# A helical minibinder against ClpS

The starting design is a 73-residue minibinder with two main helices, the first beginning in a long run of glutamates. Its target is the ATP-dependent Clp protease adapter protein ClpS from Planctomycetota, and the prediction finds no reliable way to seat one on the other. Every structure and binding effect described here is inferred by computation, and none has been observed.

Target sequence: MNDTATRPQTRPKDKPKTDEPKMWRVVLLDDDHHTYEYVMRMMQKLFRHPLERAFKIAQTVDSQGRAVCLVTHKEHAELKRDQIHAFGPDPLMAGCKGAMSAVIEPVWGDDDDDDEPGGGGADN

Starting binder: QEEEEEEEEEEEEEEEEEEKIRKYLMEYLKQLIEMAKALLKSEDPEDEEGREEIKRLLRRIAKALRFLIAQRQ

This is the structural model for those sequences.
Amino acid sequence: MNDTATRPQTRPKDKPKTDEPKMWRVVLLDDDHHTYEYVMRMMQKLFRHPLERAFKIAQTVDSQGRAVCLVTHKEHAELKRDQIHAFGPDPLMAGCKGAMSAVIEPVWGDDDDDDEPGGGGADN
Amino acid sequence: QEEEEEEEEEEEEEEEEEEKIRKYLMEYLKQLIEMAKALLKSEDPEDEEGREEIKRLLRRIAKALRFLIAQRQ
Repeated sequence: MNDTATRPQTRPKDKPKTDEPKMWRVVLLDDDHHTYEYVMRMMQKLFRHPLERAFKIAQTVDSQGRAVCLVTHKEHAELKRDQIHAFGPDPLMAGCKGAMSAVIEPVWGDDDDDDEPGGGGADN
Repeated sequence: QEEEEEEEEEEEEEEEEEEKIRKYLMEYLKQLIEMAKALLKSEDPEDEEGREEIKRLLRRIAKALRFLIAQRQ
């Protein structure tokens, strides 16, 4: 059985062939164990977002389960994801054991306009 | 003469930023409460979509209150 043309999408422990996207989304995931203030401070400290944008991100993650924090190149997105994972627990929430979770997602085709209402990547 | 204490200035800046966040959340909380009151007055009790919207508003109200109450202890 020759399986030479198959590339099932698995974990990225081995890089796929050369066709990677230029830009990646850093996506914050909701877990209901963090206050609005925690998310807003994280957005300000890690991403330098102004307060209004930080609050909109907090509202979006709360209402939709996820929100895009930044669109950037892969290595920077990985750093920001890791910084989110290291940001620590919210002491104001009972049962909070640690940081929120984030993932990175590739951006294909047109820039960020297709994936977010309001064009979150208008200012990279 | 005594030099400026950067640590005190840094704490004052952080307190000012925290107070801005509180003011933003207080204004948002007022809006959520007014929206909830309006929905409670206008919603048909049998309308499941209206009841779910009120529940979402109440959850957001509770979340904003947790920070505001804890920081004002």

Each candidate is made from the template, meaning the best design so far, and is compared with it. Mutations are always in the binder, and residues of the target are labelled as such.

## Hydrophobic positions on the two helices

Phe67→Ile replaces an aromatic ring on helix 2 with a branched aliphatic side chain. With the template unplaced, Phe67 has no known partners. Carrying this mutation, the binder is predicted to interact with the target more weakly than the template does. Its placement is also uncertain, so there are no contacts to explain the loss, and Phe67 stays.

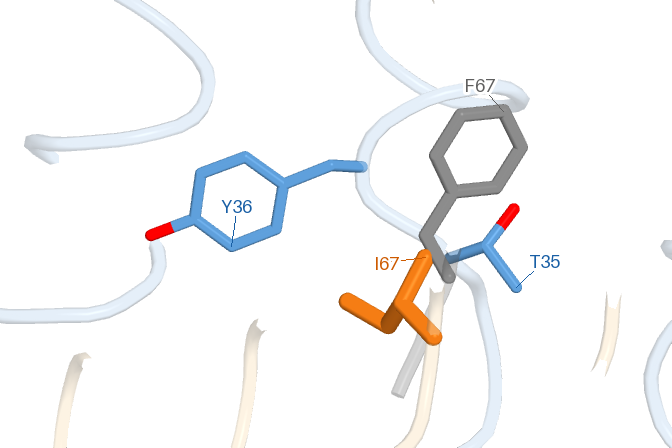
Phe67→Ile near target Thr35 and Tyr36, with the old binder overlaid on the new pose, the old side chain gray, the new one orange and target residues blue. Dashes in these pictures mark polar contacts in a single prediction; the text counts only contacts that most of the models share.

Tyr24→Ile + Phe67→Leu removes a ring from each helix, neither with assignable contacts. Per the model, the pair impairs recognition of the target. The binder still has no dependable position, and the effects of the two mutations cannot be separated. Neither is kept.

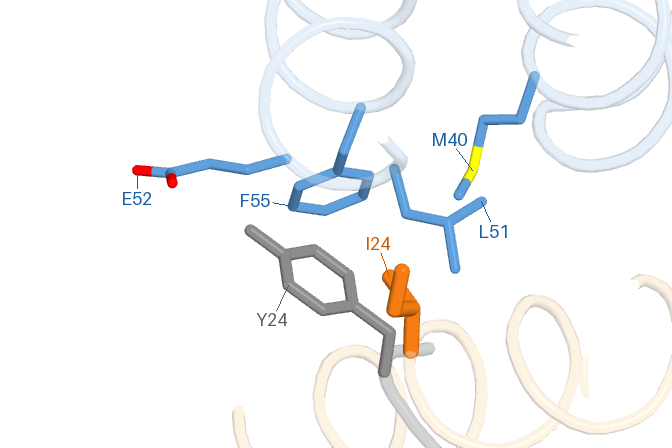
Tyr24→Ile with target Met40, Leu51, Glu52 and Phe55.

Leu25→Ala trims a helix 1 side chain, again without known partners, to a methyl group. This seems to enhance predicted affinity greatly. The binder now takes a defined position, with Ala25 against target Phe55. Leucine was plausibly too bulky to let the helix approach that ring, whereas alanine offers a small nonpolar surface and favors a helix. This candidate becomes the template.

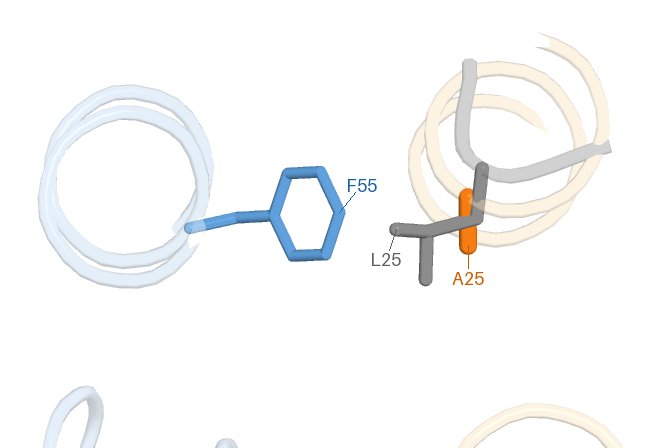
Leu25→Ala beside target Phe55, with the old binder overlaid on the new pose.

## The charged edges, at target Asp62 and Glu52

Arg60→Lys alters a helix 2 residue that hydrogen-bonds to the backbone of target Asp62 and lies against target Asp62 and Ser63. With lysine, the binder forms a stronger modelled interaction than the template. The backbone bond survives, but the packing goes, as does a salt bridge from binder Arg59 to target Asp32. Those losses hardly explain a gain, though the slimmer cation may fit this acidic edge more easily. Lys60 is carried forward.

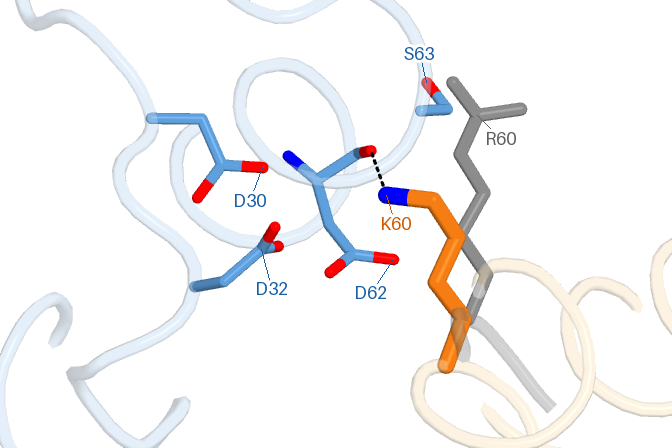
Arg60→Lys with target Asp30, Asp32, Asp62 and Ser63.

Tyr24→Arg puts a charge on helix 1, where the tyrosine hydrogen-bonds to target Glu52 and rests on target Glu52, Phe55 and Lys56. The model has this impairing recognition. Arginine makes a salt bridge with target Glu52 and still touches Phe55, but it sits close to the like charge of target Lys56. Repulsion and reduced packing probably outweigh the new ion pair, and the template stands.

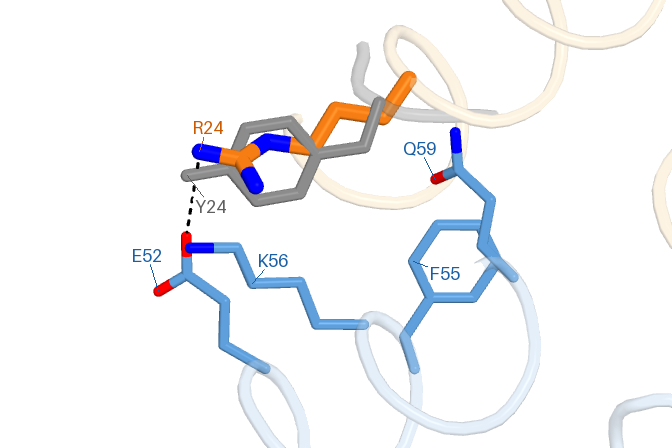
Tyr24→Arg with target Glu52, Phe55, Lys56 and Gln59.

Glu17→Asp shortens a helix 1 side chain that touches target Leu51 and hydrogen-bonds to the backbone of target Leu51 and Glu52. Predicted affinity seems about unchanged. Aspartate loses those contacts and brings its charge near target Glu52, which suggests that this peripheral position contributes little. The template keeps Glu17.

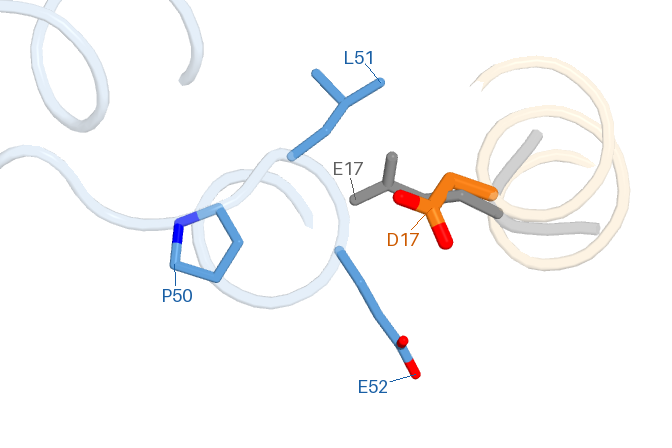
Glu17→Asp with target Pro50, Leu51 and Glu52.

## The face around target Tyr36, Phe55 and Asp62

Phe67→Leu, now on its own, replaces a ring nestled among target Tyr36, Glu37, Met40 and Phe55. The resulting interaction is computed to be far weaker than the template's. The binder can no longer be placed with confidence. Leucine is hydrophobic too, so the size and flat shape of the ring are probably what count, and Phe67 remains.

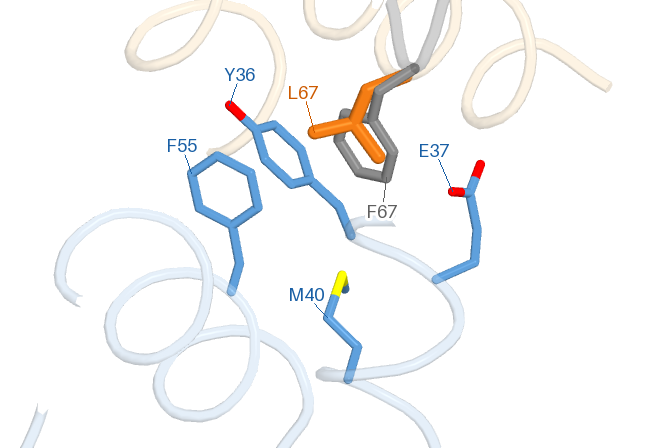
Phe67→Leu with target Tyr36, Glu37, Met40 and Phe55, the candidate overlaid on the template's pose.

Glu17→Ala + Phe67→Arg removes both the carboxylate at the backbone of target Leu51 and Glu52 and the ring in that same pocket. Per the model, the pair severely impairs recognition. No reliable pose remains. A charge in a largely nonpolar pocket is a reasonable suspect, but this candidate cannot apportion the loss, and both mutations are dropped.

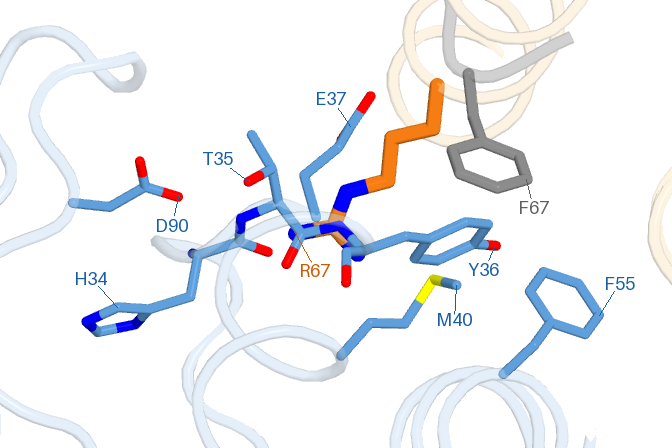
Phe67→Arg among target residues including Tyr36, Glu37, Met40 and Phe55, the candidate overlaid on the template's pose.

Lys60→His changes the residue that hydrogen-bonds to the backbone of target Asp62. It seems to diminish predicted affinity sharply. Yet histidine keeps that bond, adds a side-chain hydrogen bond and packing with target Asp62, and binder Arg59 regains its salt bridge to target Asp32. Across the interface, binder Tyr24 loses its hydrogen bond to target Glu52 and its contact with target Lys56. A rigid, mostly neutral ring may shift the binder and complement the acidic edge poorly. Lys60 stays.

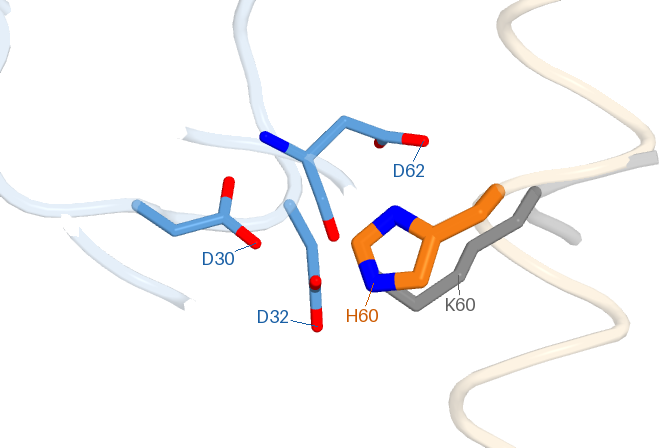
Lys60→His with target Asp30, Asp32 and Asp62.

Ala64→Tyr greatly enlarges a helix 2 residue that sits against target Tyr36. Carrying it, the binder is expected to interact far more weakly than the template. Its position becomes uncertain, most likely because a phenol ring cannot fit where a methyl group met the target. The alanine is retained.

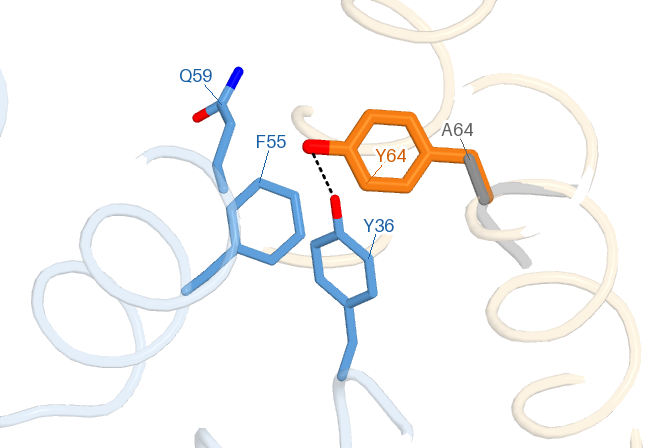
Ala64→Tyr with target Tyr36, Phe55 and Gln59.

Tyr28→Leu replaces a helix 1 residue that lies along target Gln59, Asp62 and Ser63, hydrogen-bonding to the Asp62 side chain and the Ser63 backbone. In the model, recognition suffers badly. Again there is no trustworthy pose. Leucine has neither the reach nor the hydroxyl of tyrosine, and this polar patch probably needs both, so Tyr28 stays.

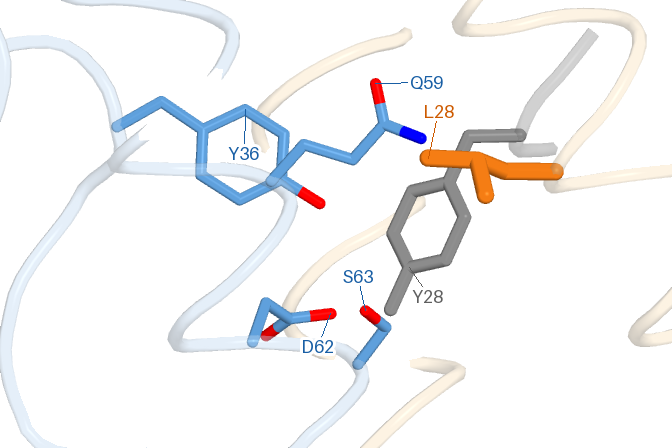
Tyr28→Leu with target Tyr36, Gln59, Asp62 and Ser63, the candidate overlaid on the template's pose.

## Along target Glu52 and Lys56, and beside the acidic loop

Lys20→Arg + Tyr24→Met changes neighboring turns of helix 1. Lys20 packs against target Glu52 and forms a salt bridge with it, while Tyr24 hydrogen-bonds to that glutamate and covers target Glu52, Phe55 and Lys56. Together the mutations seem to enhance predicted affinity. Arg20 keeps the lysine's contacts, and Met24 keeps the tyrosine's packing without its hydrogen bond. Flexible methionine may settle better on this surface, or arginine may pair better with the glutamate, but neither is tested alone. Both enter the template.

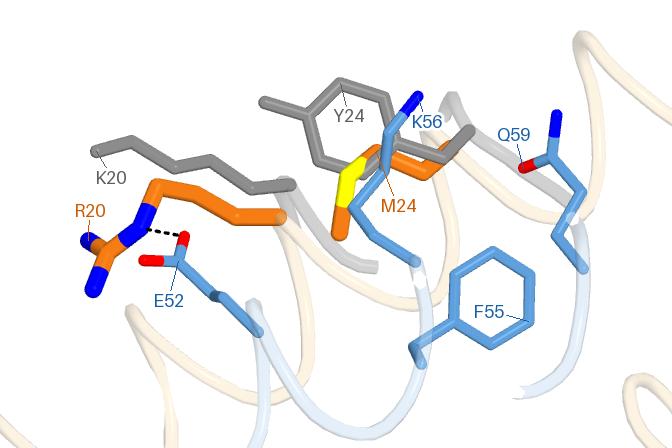
Lys20→Arg + Tyr24→Met with target Glu52, Phe55, Lys56 and Gln59.

Lys63→Arg modifies a helix 2 residue that leans on target Tyr36 and forms a salt bridge with target Asp62. The modelled interaction roughly matches the template's. Arginine keeps those contacts, adds a salt bridge to target Asp30 and hydrogen-bonds to the backbone of target Asp31 and His34. Binder Arg59 also pairs with target Asp32, while binder Tyr28 loses touch with target Tyr36. The extra polar bonds may only repay the cost of displacing water. Lys63 is kept.

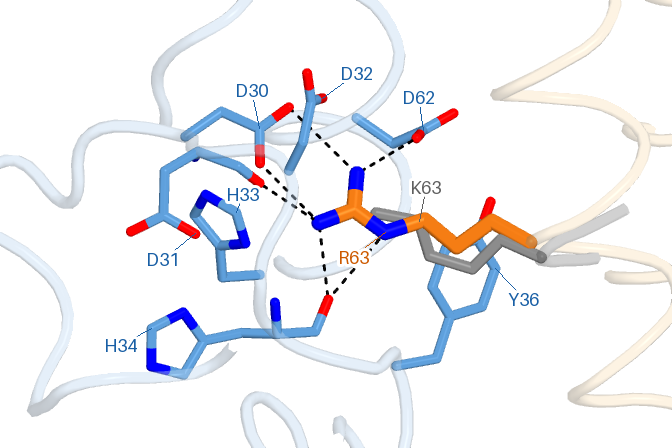
Lys63→Arg with target Asp30 through His34, Tyr36 and Asp62.

Met24→Arg brings a charge to the side chain now spanning target Glu52, Phe55 and Lys56. Per the model, it impairs recognition. Arginine packs only against target Phe55 and again sits near the positive Lys56. Elsewhere, binder Arg59 gains its bridge to target Asp32, and binder Tyr28 leaves target Tyr36. As before, this surface appears to prefer an uncharged partner, and Met24 stays.

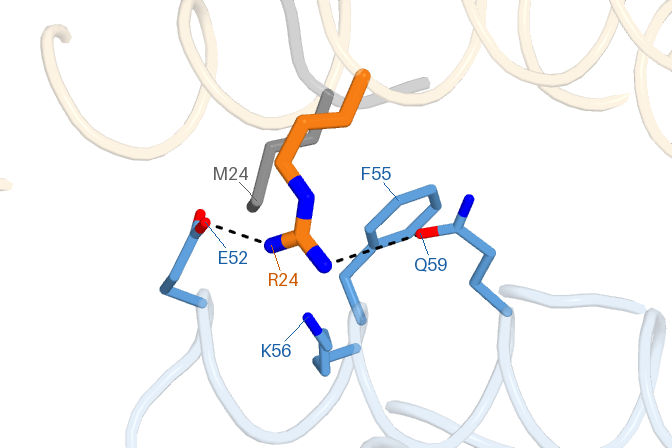
Met24→Arg with target Glu52, Phe55, Lys56 and Gln59.

## The aromatic contacts and the periphery

Phe67→Tyr adds a hydroxyl to the ring held by target Tyr36, Glu37, Met40 and Phe55. This seems to leave predicted affinity intact. Tyrosine touches the same residues, although binder Tyr28 loses contact with target Tyr36. The pocket apparently needs the ring and tolerates the hydroxyl. With nothing gained, the template keeps phenylalanine.

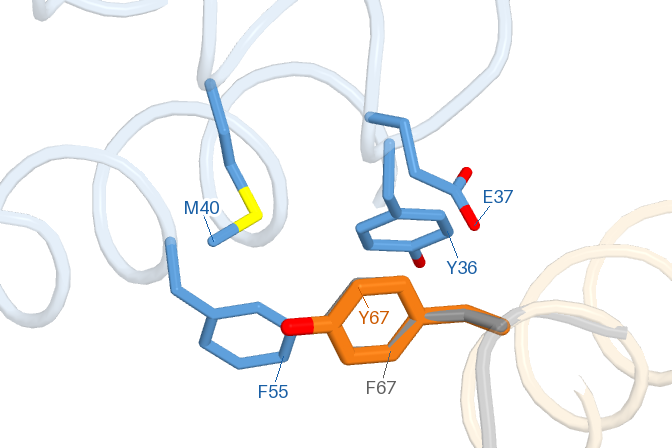
Phe67→Tyr with target Tyr36, Glu37, Met40 and Phe55.

Glu5→Gly falls early in helix 1, where the glutamate has no lasting contact with the target. The binder's computed interaction is about as strong as the template's. Glycine makes no steady contact either, probably being too remote to matter. The contact between binder Tyr28 and target Tyr36 lapses here too, so it looks dispensable. The mutation is not adopted.

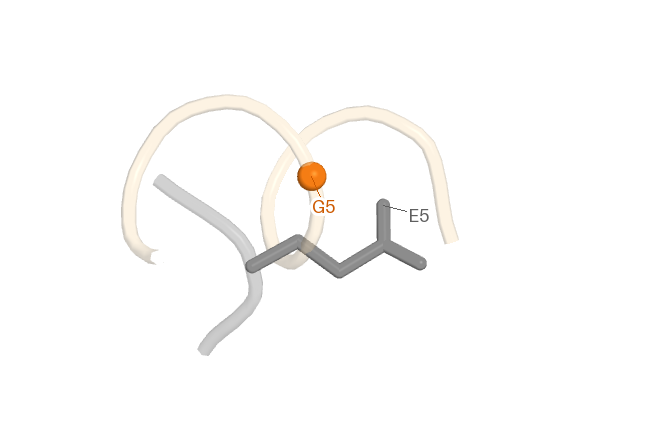
Glu5→Gly, with the old binder overlaid on the new pose and no target residue close enough to draw.

Phe67→Leu returns, in the template containing Arg20 and Met24, where the ring still meets target Tyr36, Glu37, Met40 and Phe55. The model indicates greatly impaired recognition. This time the binder holds a pose, and leucine touches target Tyr36, Glu37 and Phe55 but misses Met40. That supports the idea that it underfills the pocket, and Phe67 remains.

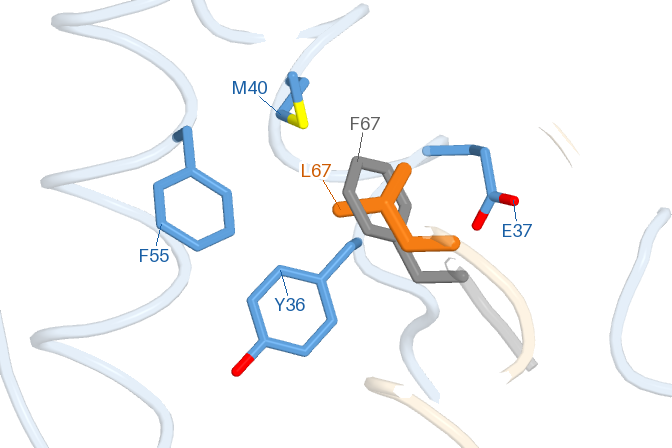
Phe67→Leu with target Tyr36, Glu37, Met40 and Phe55.

Tyr28→Lys replaces the ring that contacts target Tyr36, Gln59, Asp62 and Ser63 and hydrogen-bonds to Asp62 and the Ser63 backbone. Predicted affinity falls steeply. Lysine retains packing only with target Gln59 and hydrogen-bonds to target Ser63, while binder Lys63 picks up a bond to the backbone of target His34. Despite its charge, Lys28 makes no salt bridge with target Asp62. A flexible chain appears to be no substitute for a ring presenting a hydroxyl, so Tyr28 stays.

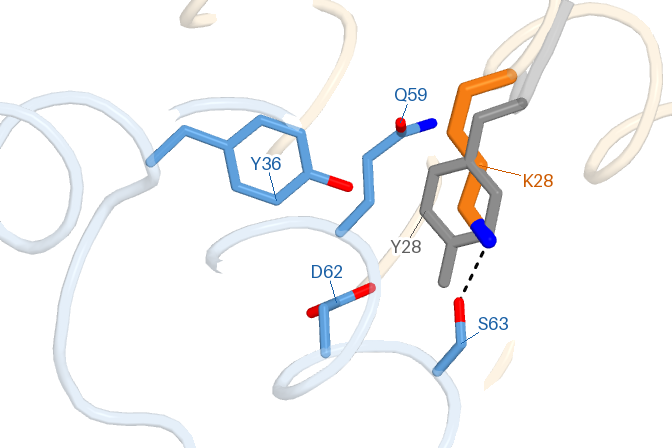
Tyr28→Lys with target Tyr36, Gln59, Asp62 and Ser63.

Lys60→Tyr swaps the residue that packs against target Asp62 and hydrogen-bonds to its backbone. Carrying it, the binder forms a far weaker predicted interaction than the template. Tyrosine preserves both contacts, but binder Tyr28 loses its hydrogen bond to the backbone of target Ser63. As with histidine, a ring lacking lysine's charge may suit this edge poorly and disturb other contacts. The mutation is discarded.

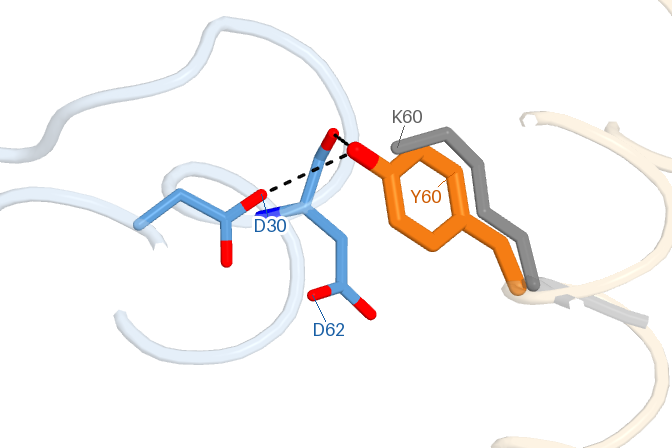
Lys60→Tyr with target Asp30 and Asp62.

## What ClpS wants from a binder

The best design carries Lys20→Arg + Tyr24→Met + Leu25→Ala + Arg60→Lys. It has a confidently modelled interface and is predicted to bind far better than the starting design.

Final binder: QEEEEEEEEEEEEEEEEEERIRKMAMEYLKQLIEMAKALLKSEDPEDEEGREEIKRLLRKIAKALRFLIAQRQ

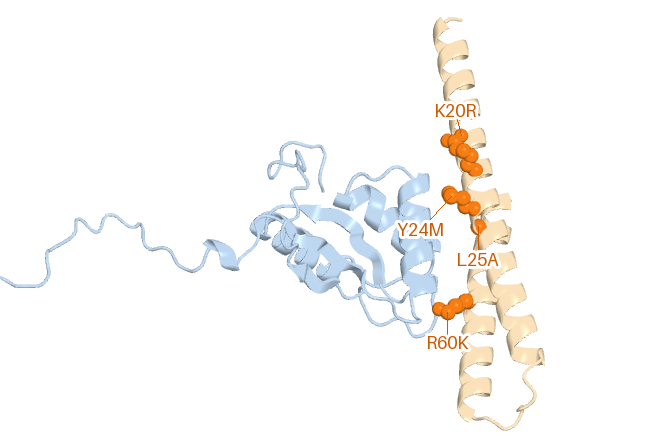
The whole final complex, with the target pale blue, the binder pale orange and the side chains that differ from the start as orange spheres.

The predictions favor two helices laid closely across target Tyr36 and Phe55. Binder position 67 needs an aromatic ring, phenylalanine or tyrosine, to fill the pocket reaching target Met40. Position 28 needs tyrosine, which combines packing with hydrogen bonds to target Asp62 and Ser63. Positions 25 and 64 do best small, with alanine facing target Phe55 and Tyr36 respectively.

Around that core, binder Ile21 lies on target Leu51, Glu52 and Phe55, and position 24 favors an uncharged side chain with a broad packing surface, such as methionine. Positive residues suit the acidic edges: position 20 pairs with target Glu52, while lysine at 60 and lysine or arginine at 63 meet target Asp62. Positions 5 and 17 tolerate the single mutations tried.

The predictions argue against bulk at 25 or 64, aliphatic replacements at 67, loss of the tyrosine at 28, rings at 60, and a positive charge at 24 beside target Lys56. Extra hydrogen bonds and salt bridges do not by themselves improve predicted binding, and the model favors preserving the close fit of the core over adding them.